# Designing a nanobody against a Zooshikella flagellar rod protein

The target is the flagellar basal body rod protein N-terminal domain-containing protein from Zooshikella.

Target sequence: MSLLLETSTVSLLNKFLEGTLLEHKLIANNIANVDTQGYKAKTIKTNNNFTALINSLDNSHSSQSAINSIKQWVPEHNIQSDSTASKIELEKELAKLSKNVIHYQAILTAKSKLNNMLTLAIKEGKS

Starting nanobody, numbered sequentially along its chain: QVQLVESGGGLVQPGRSLRLSCAASGYIGGILVMAWYRQAPGKQRELVASIFLLGATNYADSVKGRFTISRDNGKNTVYLQMNSLKPEDTAVYYCNVNKQSYWGQGTQVTVSS

The two are predicted to dock like this:
Amino acid sequence: MSLLLETSTVSLLNKFLEGTLLEHKLIANNIANVDTQGYKAKTIKTNNNFTALINSLDNSHSSQSAINSIKQWVPEHNIQSDSTASKIELEKELAKLSKNVIHYQAILTAKSKLNNMLTLAIKEGKS
Amino acid sequence: QVQLVESGGGLVQPGRSLRLSCAASGYIGGILVMAWYRQAPGKQRELVASIFLLGATNYADSVKGRFTISRDNGKNTVYLQMNSLKPEDTAVYYCNVNKQSYWGQGTQVTVSS
Repeated sequence: MSLLLETSTVSLLNKFLEGTLLEHKLIANNIANVDTQGYKAKTIKTNNNFTALINSLDNSHSSQSAINSIKQWVPEHNIQSDSTASKIELEKELAKLSKNVIHYQAILTAKSKLNNMLTLAIKEGKS
Repeated sequence: QVQLVESGGGLVQPGRSLRLSCAASGYIGGILVMAWYRQAPGKQRELVASIFLLGATNYADSVKGRFTISRDNGKNTVYLQMNSLKPEDTAVYYCNVNKQSYWGQGTQVTVSS
């Protein structure tokens, strides 16, 4: 695995972590406003570039384009309101919260594993 | 068997501080949100502050800048630091987990001169 692909993967994971933390805050605000008349739940528009990145890393085709797209993605610019719901549903928001925490933990685990791999590769390359 | 044990209340003069704590036990699933509510005599229970597992917080307007919620995820414990206490903060304070309907006995906070 090239060091360039590994550092680009770190950038991707950091971007997903940013999005996950912003989503956490949006869910917290939705739950705080469960009884607020007229409040529409806010979410982050999902981005398929993670799937594209994984496919690109497997095939080494267009991986730089997918990485560049994800690096340019700004979570705060992808917030949307749920115009189809008349009110916030607490149980639905709690389910989103549970998934959000699981995703956060998965991203941290992936970052930790990648950092261990990068550290090992650097040590073996220098000795 | 869920248990919520609130502590740290007392009688204090206006302008003083108290720190409440609540230990939660008996939860099988994750504790995703912890909160403090309060209920004054003859009034409905109201949200004071909430804190989510990844650190997001919410506060009632009446306590912003004076109260601080925090949590220790390793101990499943939530804290409420109450500074600049006023007589209108007098209430029984209850903690809550995951917005469930279970409530403990609470802890009395009385602010009077």

All structures and binding outcomes here are computed predictions, and none has been measured in the laboratory.

## 1. K99G

Binder K99, in CDR3, rests against target I31 and L90. How would K99G change the binder's engagement with the target?

Predicted engagement weakens greatly, and the starting design remains the incumbent, the best so far. The candidate cannot be placed reliably on the target. Glycine removes the whole side chain and makes the loop more flexible, and either effect could be responsible.

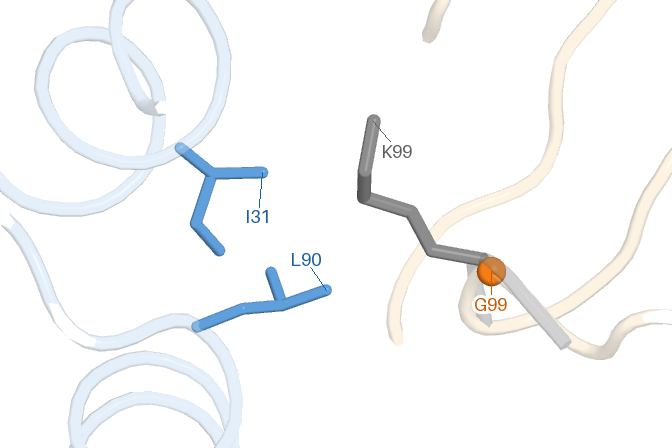
K99G is overlaid on the earlier pose, with the old side chain in gray, the new residue in orange and target I31 and L90 in blue. These views use one predicted model apiece and draw its polar contacts as dashes; some don't hold up in repeat predictions, and the text doesn't count them.

## 2. K99V

If K99V put valine in place of the binder lysine that touches target I31 and L90, would the binder lose grip?

Yes, its modelled grip loosens sharply, so K99 stays. No dependable binding arrangement emerges. Valine is hydrophobic like both target residues, but it may be too short to reach them as lysine does.

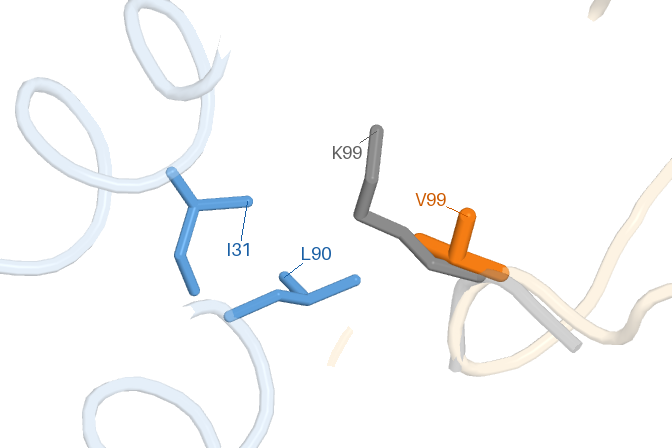
K99V is shown on the earlier pose beside target I31 and L90.

## 3. K99L

Which direction does binding move with K99L, which offers target I31 and L90 a leucine instead of the binder's lysine?

Predicted binding moves far downward, and the incumbent stands. The candidate's position on the target is uncertain. With glycine and valine also failing, hydrophobicity alone seems insufficient: lysine's long, flexible chain, its charge or both may matter.

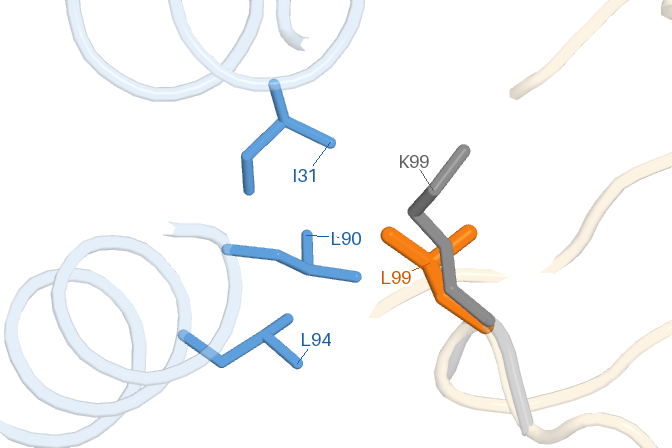
K99L is overlaid on the earlier pose near target I31, L90 and L94.

## 4. L54K

Binder L54, in CDR2, nestles among target L21, H24, V101 and Y104, and makes a backbone hydrogen bond to H24. How would L54K change engagement?

It is predicted to weaken engagement severely, so L54 is kept. There is no trustworthy pose to inspect, but burying a charge in this largely hydrophobic patch is probably costly.

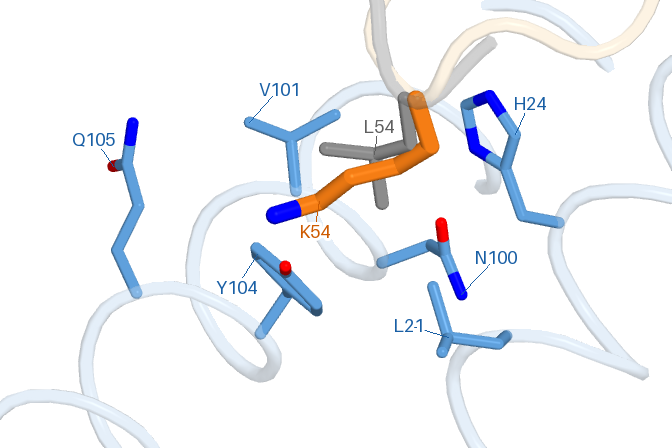
L54K is placed on the earlier pose among target L21, H24, V101 and Y104.

## 5. G55L

Binder G55, in CDR2, only grazes target H24. If the G55L variant were made, would it lose grip on the target?

Yes, its grip is expected to loosen greatly, and the change is dropped. The candidate finds no convincing placement. Leucine may crowd the site, or the loop may need a backbone shape that glycine adopts most easily.

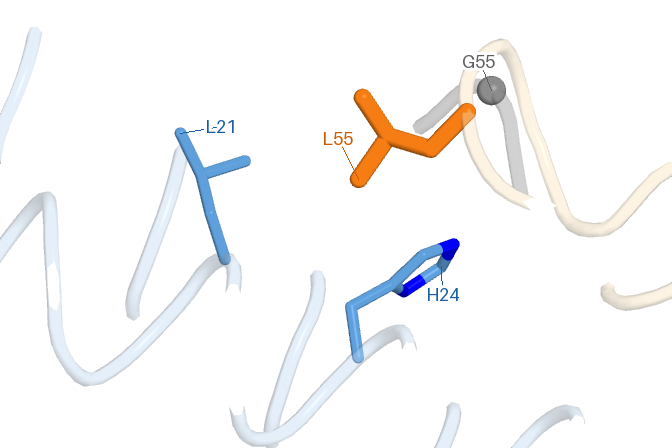
G55L is shown on the earlier pose with target L21 and H24.

## 6. F52Y

Binder F52, in CDR2, lies against target H24, A28, I31 and L97. Which direction does binding move with F52Y?

It moves upward in the prediction, and this candidate becomes the incumbent. Y52 touches the same target residues, so the contacts do not explain the gain. Tyrosine preserves the ring, and its added hydroxyl may suit a polar spot beside this patch.

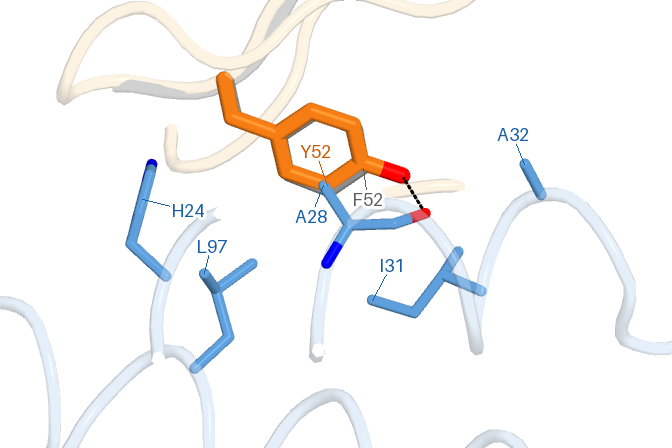
F52Y appears with target H24, A28, I31, A32 and L97.

## 7. L54F

In the new incumbent, binder L54 still contacts target L21, H24, V101 and Y104. What would L54F do to engagement?

Computed engagement falls steeply, and leucine stays. No reliable pose is found. Phenylalanine is also hydrophobic, which suggests that its larger, flat ring is the wrong shape for the site.

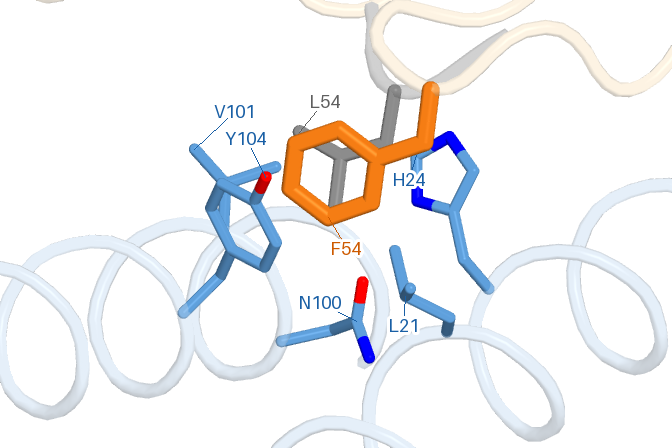
L54F is drawn among target L21, H24, N100, V101 and Y104.

## 8. A56V

Binder A56, in CDR2, sits against target K25. Would the A56V variant lose grip?

Yes, its predicted grip is much looser, so A56 is retained. The model cannot settle on how this candidate docks. Valine branches close to the backbone and may not fit where alanine's methyl group does.

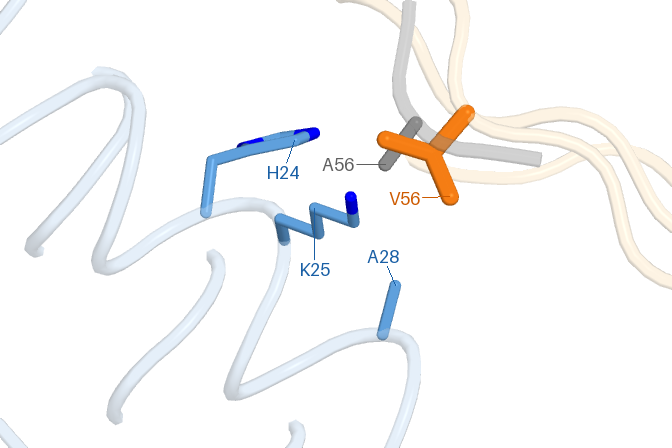
A56V is shown beside target H24, K25 and A28.

## 9. Y52N

The ring of binder Y52 covers target H24, A28, I31 and L97. Which way does binding move with Y52N?

Modelled binding moves sharply downward, and Y52 stays. The candidate has no well-defined placement. Asparagine can form hydrogen bonds, but it probably cannot replace the broad surface that a ring presents to these mostly nonpolar residues.

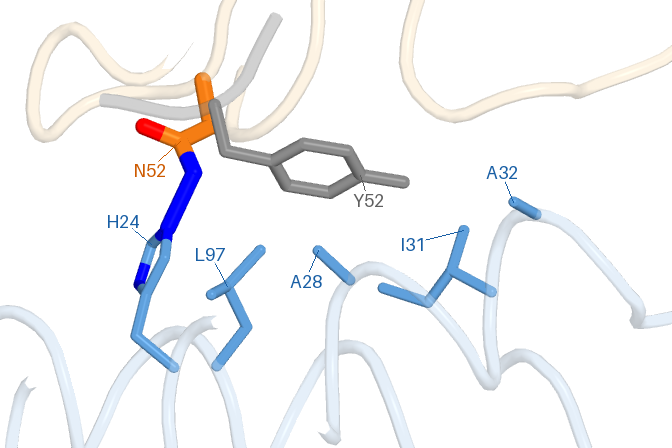
Y52N appears alongside target H24, A28, I31, A32 and L97.

## 10. Q100R

Binder Q100, in CDR3, makes no consistent contact with the target. How would Q100R change engagement?

It strengthens predicted engagement, and the incumbent now carries F52Y and Q100R. R100 forms a salt bridge with target E91, while binder L32 loses a contact with target V101. Arginine's reach and positive charge suit the glutamate, and this pairing probably outweighs the lost packing.

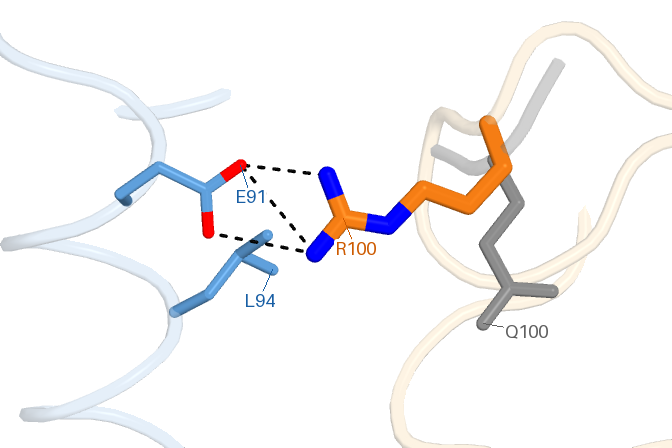
Q100R is drawn with target E91 and L94.

## 11. L54I

If L54I replaced the binder leucine that meets target L21, H24, V101 and Y104 with its isomer, would the grip loosen?

Yes, the computed grip loosens greatly, and the incumbent holds. I54 keeps the backbone hydrogen bond and still touches target H24 and Y104, but loses L21 and V101. Moving the branch nearer the backbone apparently spoils the fit, even at the same size.

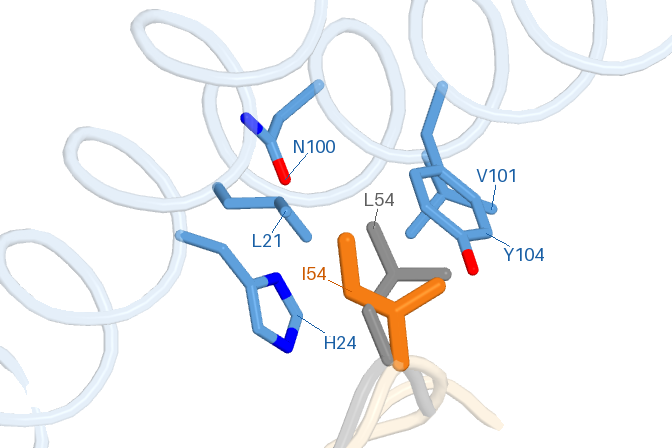
L54I is shown among target L21, H24, N100, V101 and Y104.

## 12. L32V

Binder L32, in CDR1, leans on target L97 and S98. Which direction does binding move with L32V?

It is predicted to move far downward, so L32 is kept. V32 touches target L97 but no longer S98. The shorter side chain may give up packing without gaining any in return, though that small difference does not fully explain so large a drop.

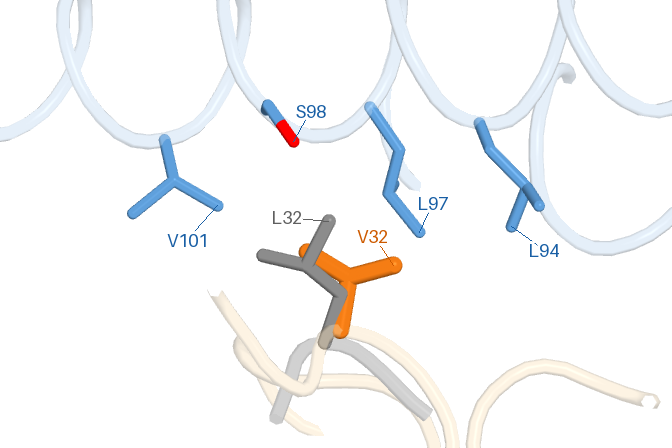
L32V appears beside target L94, L97, S98 and V101.

## 13. L54H

How would engagement change with L54H, which puts histidine where the binder's leucine contacts target L21, H24, V101 and Y104?

Modelled engagement is far weaker, and the change is discarded. The binder adopts a different pose, in which H54 merely brushes target K25. A polar, flat ring is probably a poor substitute for leucine in the original hydrophobic site.

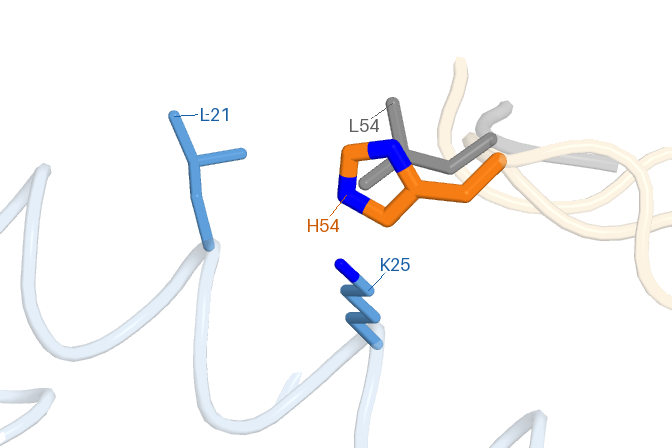
L54H is shown near target L21 and K25, with the old binder laid onto the candidate's pose.

## 14. L53A

Binder L53, in CDR2, rests on target V101. If the L53A variant were made, would it lose grip?

No, its predicted grip tightens, and L53A joins F52Y and Q100R in the incumbent. A53 has only glancing contact with target H24 and V101, so added packing at this position does not account for the gain. A smaller side chain may let the neighbouring binder residues Y52 and L54 settle more comfortably.

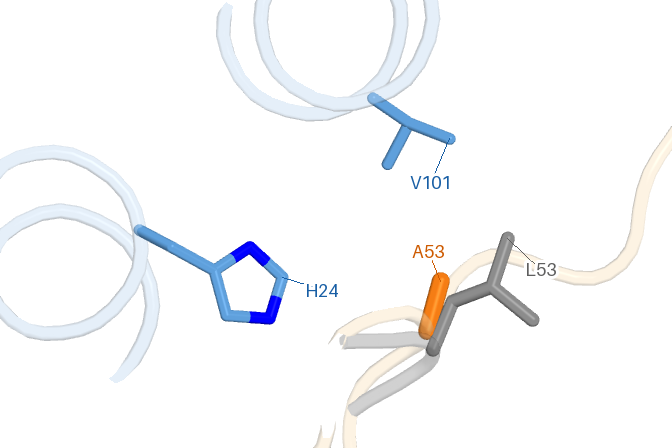
L53A is drawn with target H24 and V101.

## 15. Y52W

In this incumbent, binder Y52 touches target H24, A28, I31 and L97 and hydrogen bonds to the backbone of A28. Where does Y52W take binding?

Predicted binding goes far downward, and tyrosine stays. W52 keeps its packing with target A28, I31 and L97 but loses H24 and the hydrogen bond. Binder L32 gains target L94, while binder N58 loses its hydrogen bond to target N29 and its contact with A32. The bulkier ring system probably nudges CDR2 out of place.

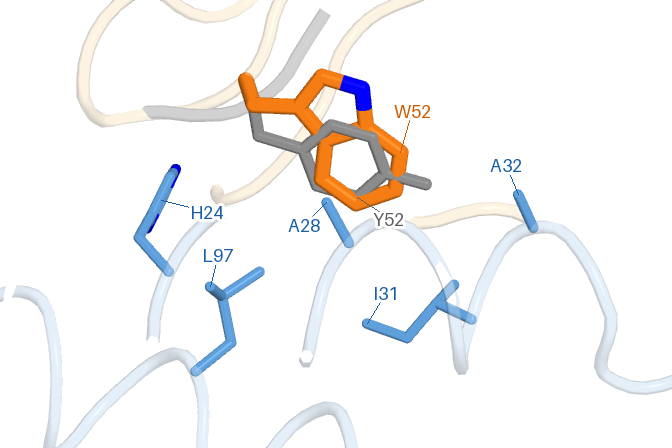
Y52W appears with target H24, A28, I31, A32 and L97.

## 16. L54F

Binder L54 now has alanine as a neighbour and still meets target L21, H24, V101 and Y104. How would L54F change engagement in this setting?

Predicted engagement again weakens greatly, and L54 remains. F54 keeps the backbone hydrogen bond and all its target partners except L21. Elsewhere, binder Y52 and N58 lose their hydrogen bonds to target A28 and N29, and binder K99 loses target I31. Making room for the ring seems to disturb the wider interface.

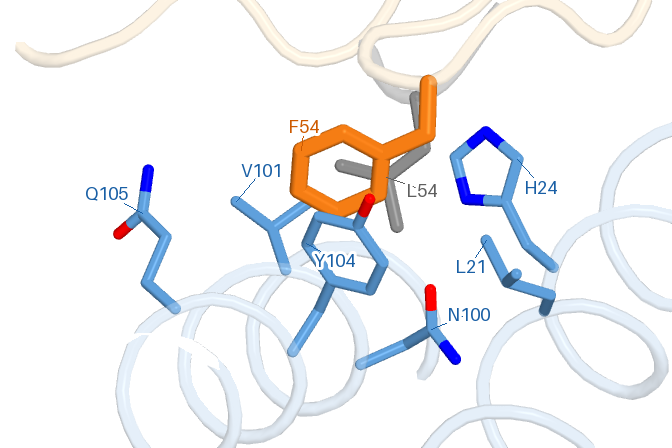
L54F is shown amid target L21, H24, N100, V101, Y104 and Q105.

## 17. G55V

Would the binder lose grip if G55V added a side chain where its glycine just skims target H24?

Yes, its modelled grip loosens, and G55 is kept. V55 reaches target L21, and both V55 and binder A56 make backbone hydrogen bonds to target H24. Binder L32 and K99 also gain target L94 and V34, respectively. However, binder Y52 loses target H24 and L97, and binder L54 loses target L21. Bulk here appears to displace packing that is worth more than the new contacts.

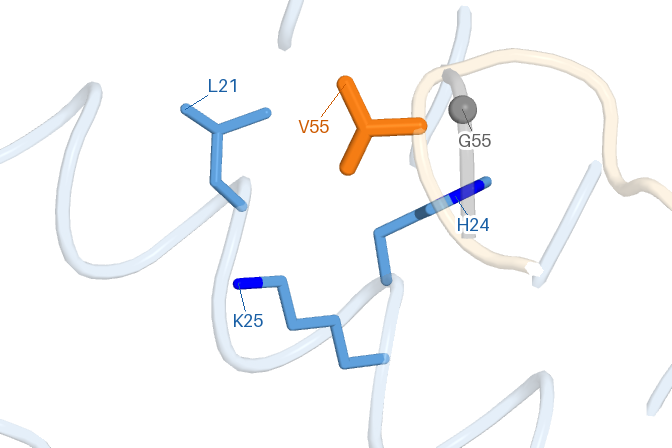
G55V is drawn beside target L21, H24 and K25.

## 18. L32P

Which direction does binding move with L32P, which replaces the binder leucine lying against target L97 and S98?

Predicted binding stays about flat, and the incumbent keeps L32. P32 touches target L94 instead. In the binder's CDR3, N98 gains target L94, K99 gains target V34, and R100 gains a salt bridge with target D35. Meanwhile, binder L54 loses target L21, and binder N58 loses target N29 and A32. Gains and losses plausibly cancel, whereas valine at this position brings no such compensation.

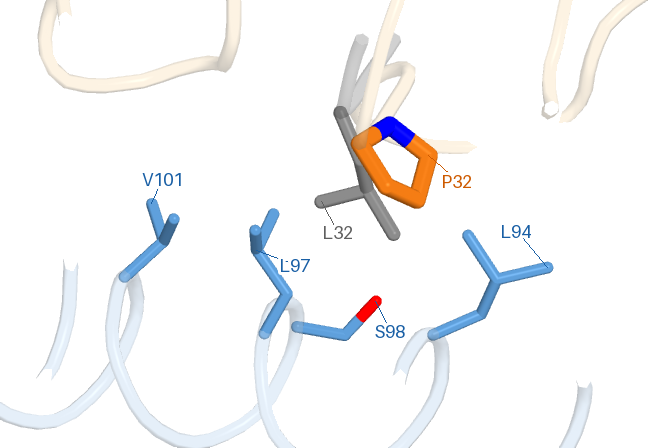
L32P appears alongside target L94, L97, S98 and V101.

## The resulting design

The best design overall carries F52Y, L53A and Q100R. It is predicted to bind far better than the starting nanobody, with moderate confidence in the modelled interface.

Final sequence: QVQLVESGGGLVQPGRSLRLSCAASGYIGGILVMAWYRQAPGKQRELVASIYALGATNYADSVKGRFTISRDNGKNTVYLQMNSLKPEDTAVYYCNVNKRSYWGQGTQVTVSS

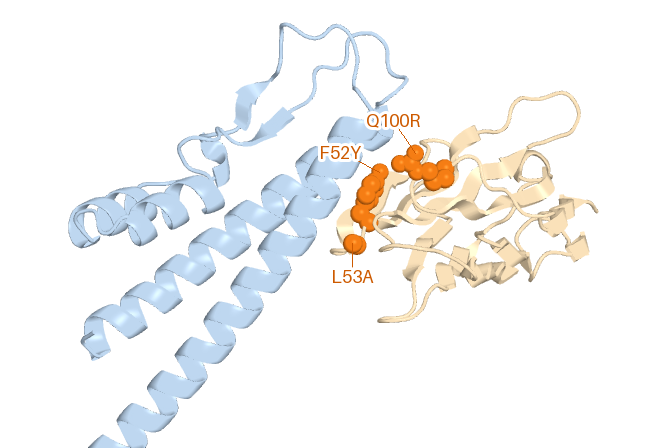
The whole final complex shows the target in pale blue and the binder in pale orange, with side chains that differ from the start as orange spheres.

## What this target wants from a binder

The predictions favor a close fit to a largely hydrophobic, helical surface, carried mainly by CDR2. At binder position 52 they prefer tyrosine, whose ring covers target H24, A28, I31 and L97 and which hydrogen bonds to the A28 backbone in the final design. Phenylalanine does less well, and asparagine and tryptophan far worse. At binder position 54, leucine suits target L21, H24, V101 and Y104 better than any charged, aromatic or differently branched replacement tried.

Around these anchors, the predictions favor small binder residues: A53, G55 and A56. Binder N58 contacts target N29 and A32, though no candidate tests its importance. In CDR1, L32 meets target L97 and S98; proline is tolerated there with rearranged contacts, but valine is not.

In CDR3, the predictions favor long, positively charged side chains, with K99 lying against target I31 and L90 and R100 pairing with target E91. They argue against shortening the binder's K99, reshaping its L54, or adding bulk at its positions 55 and 56, even when that bulk creates new contacts.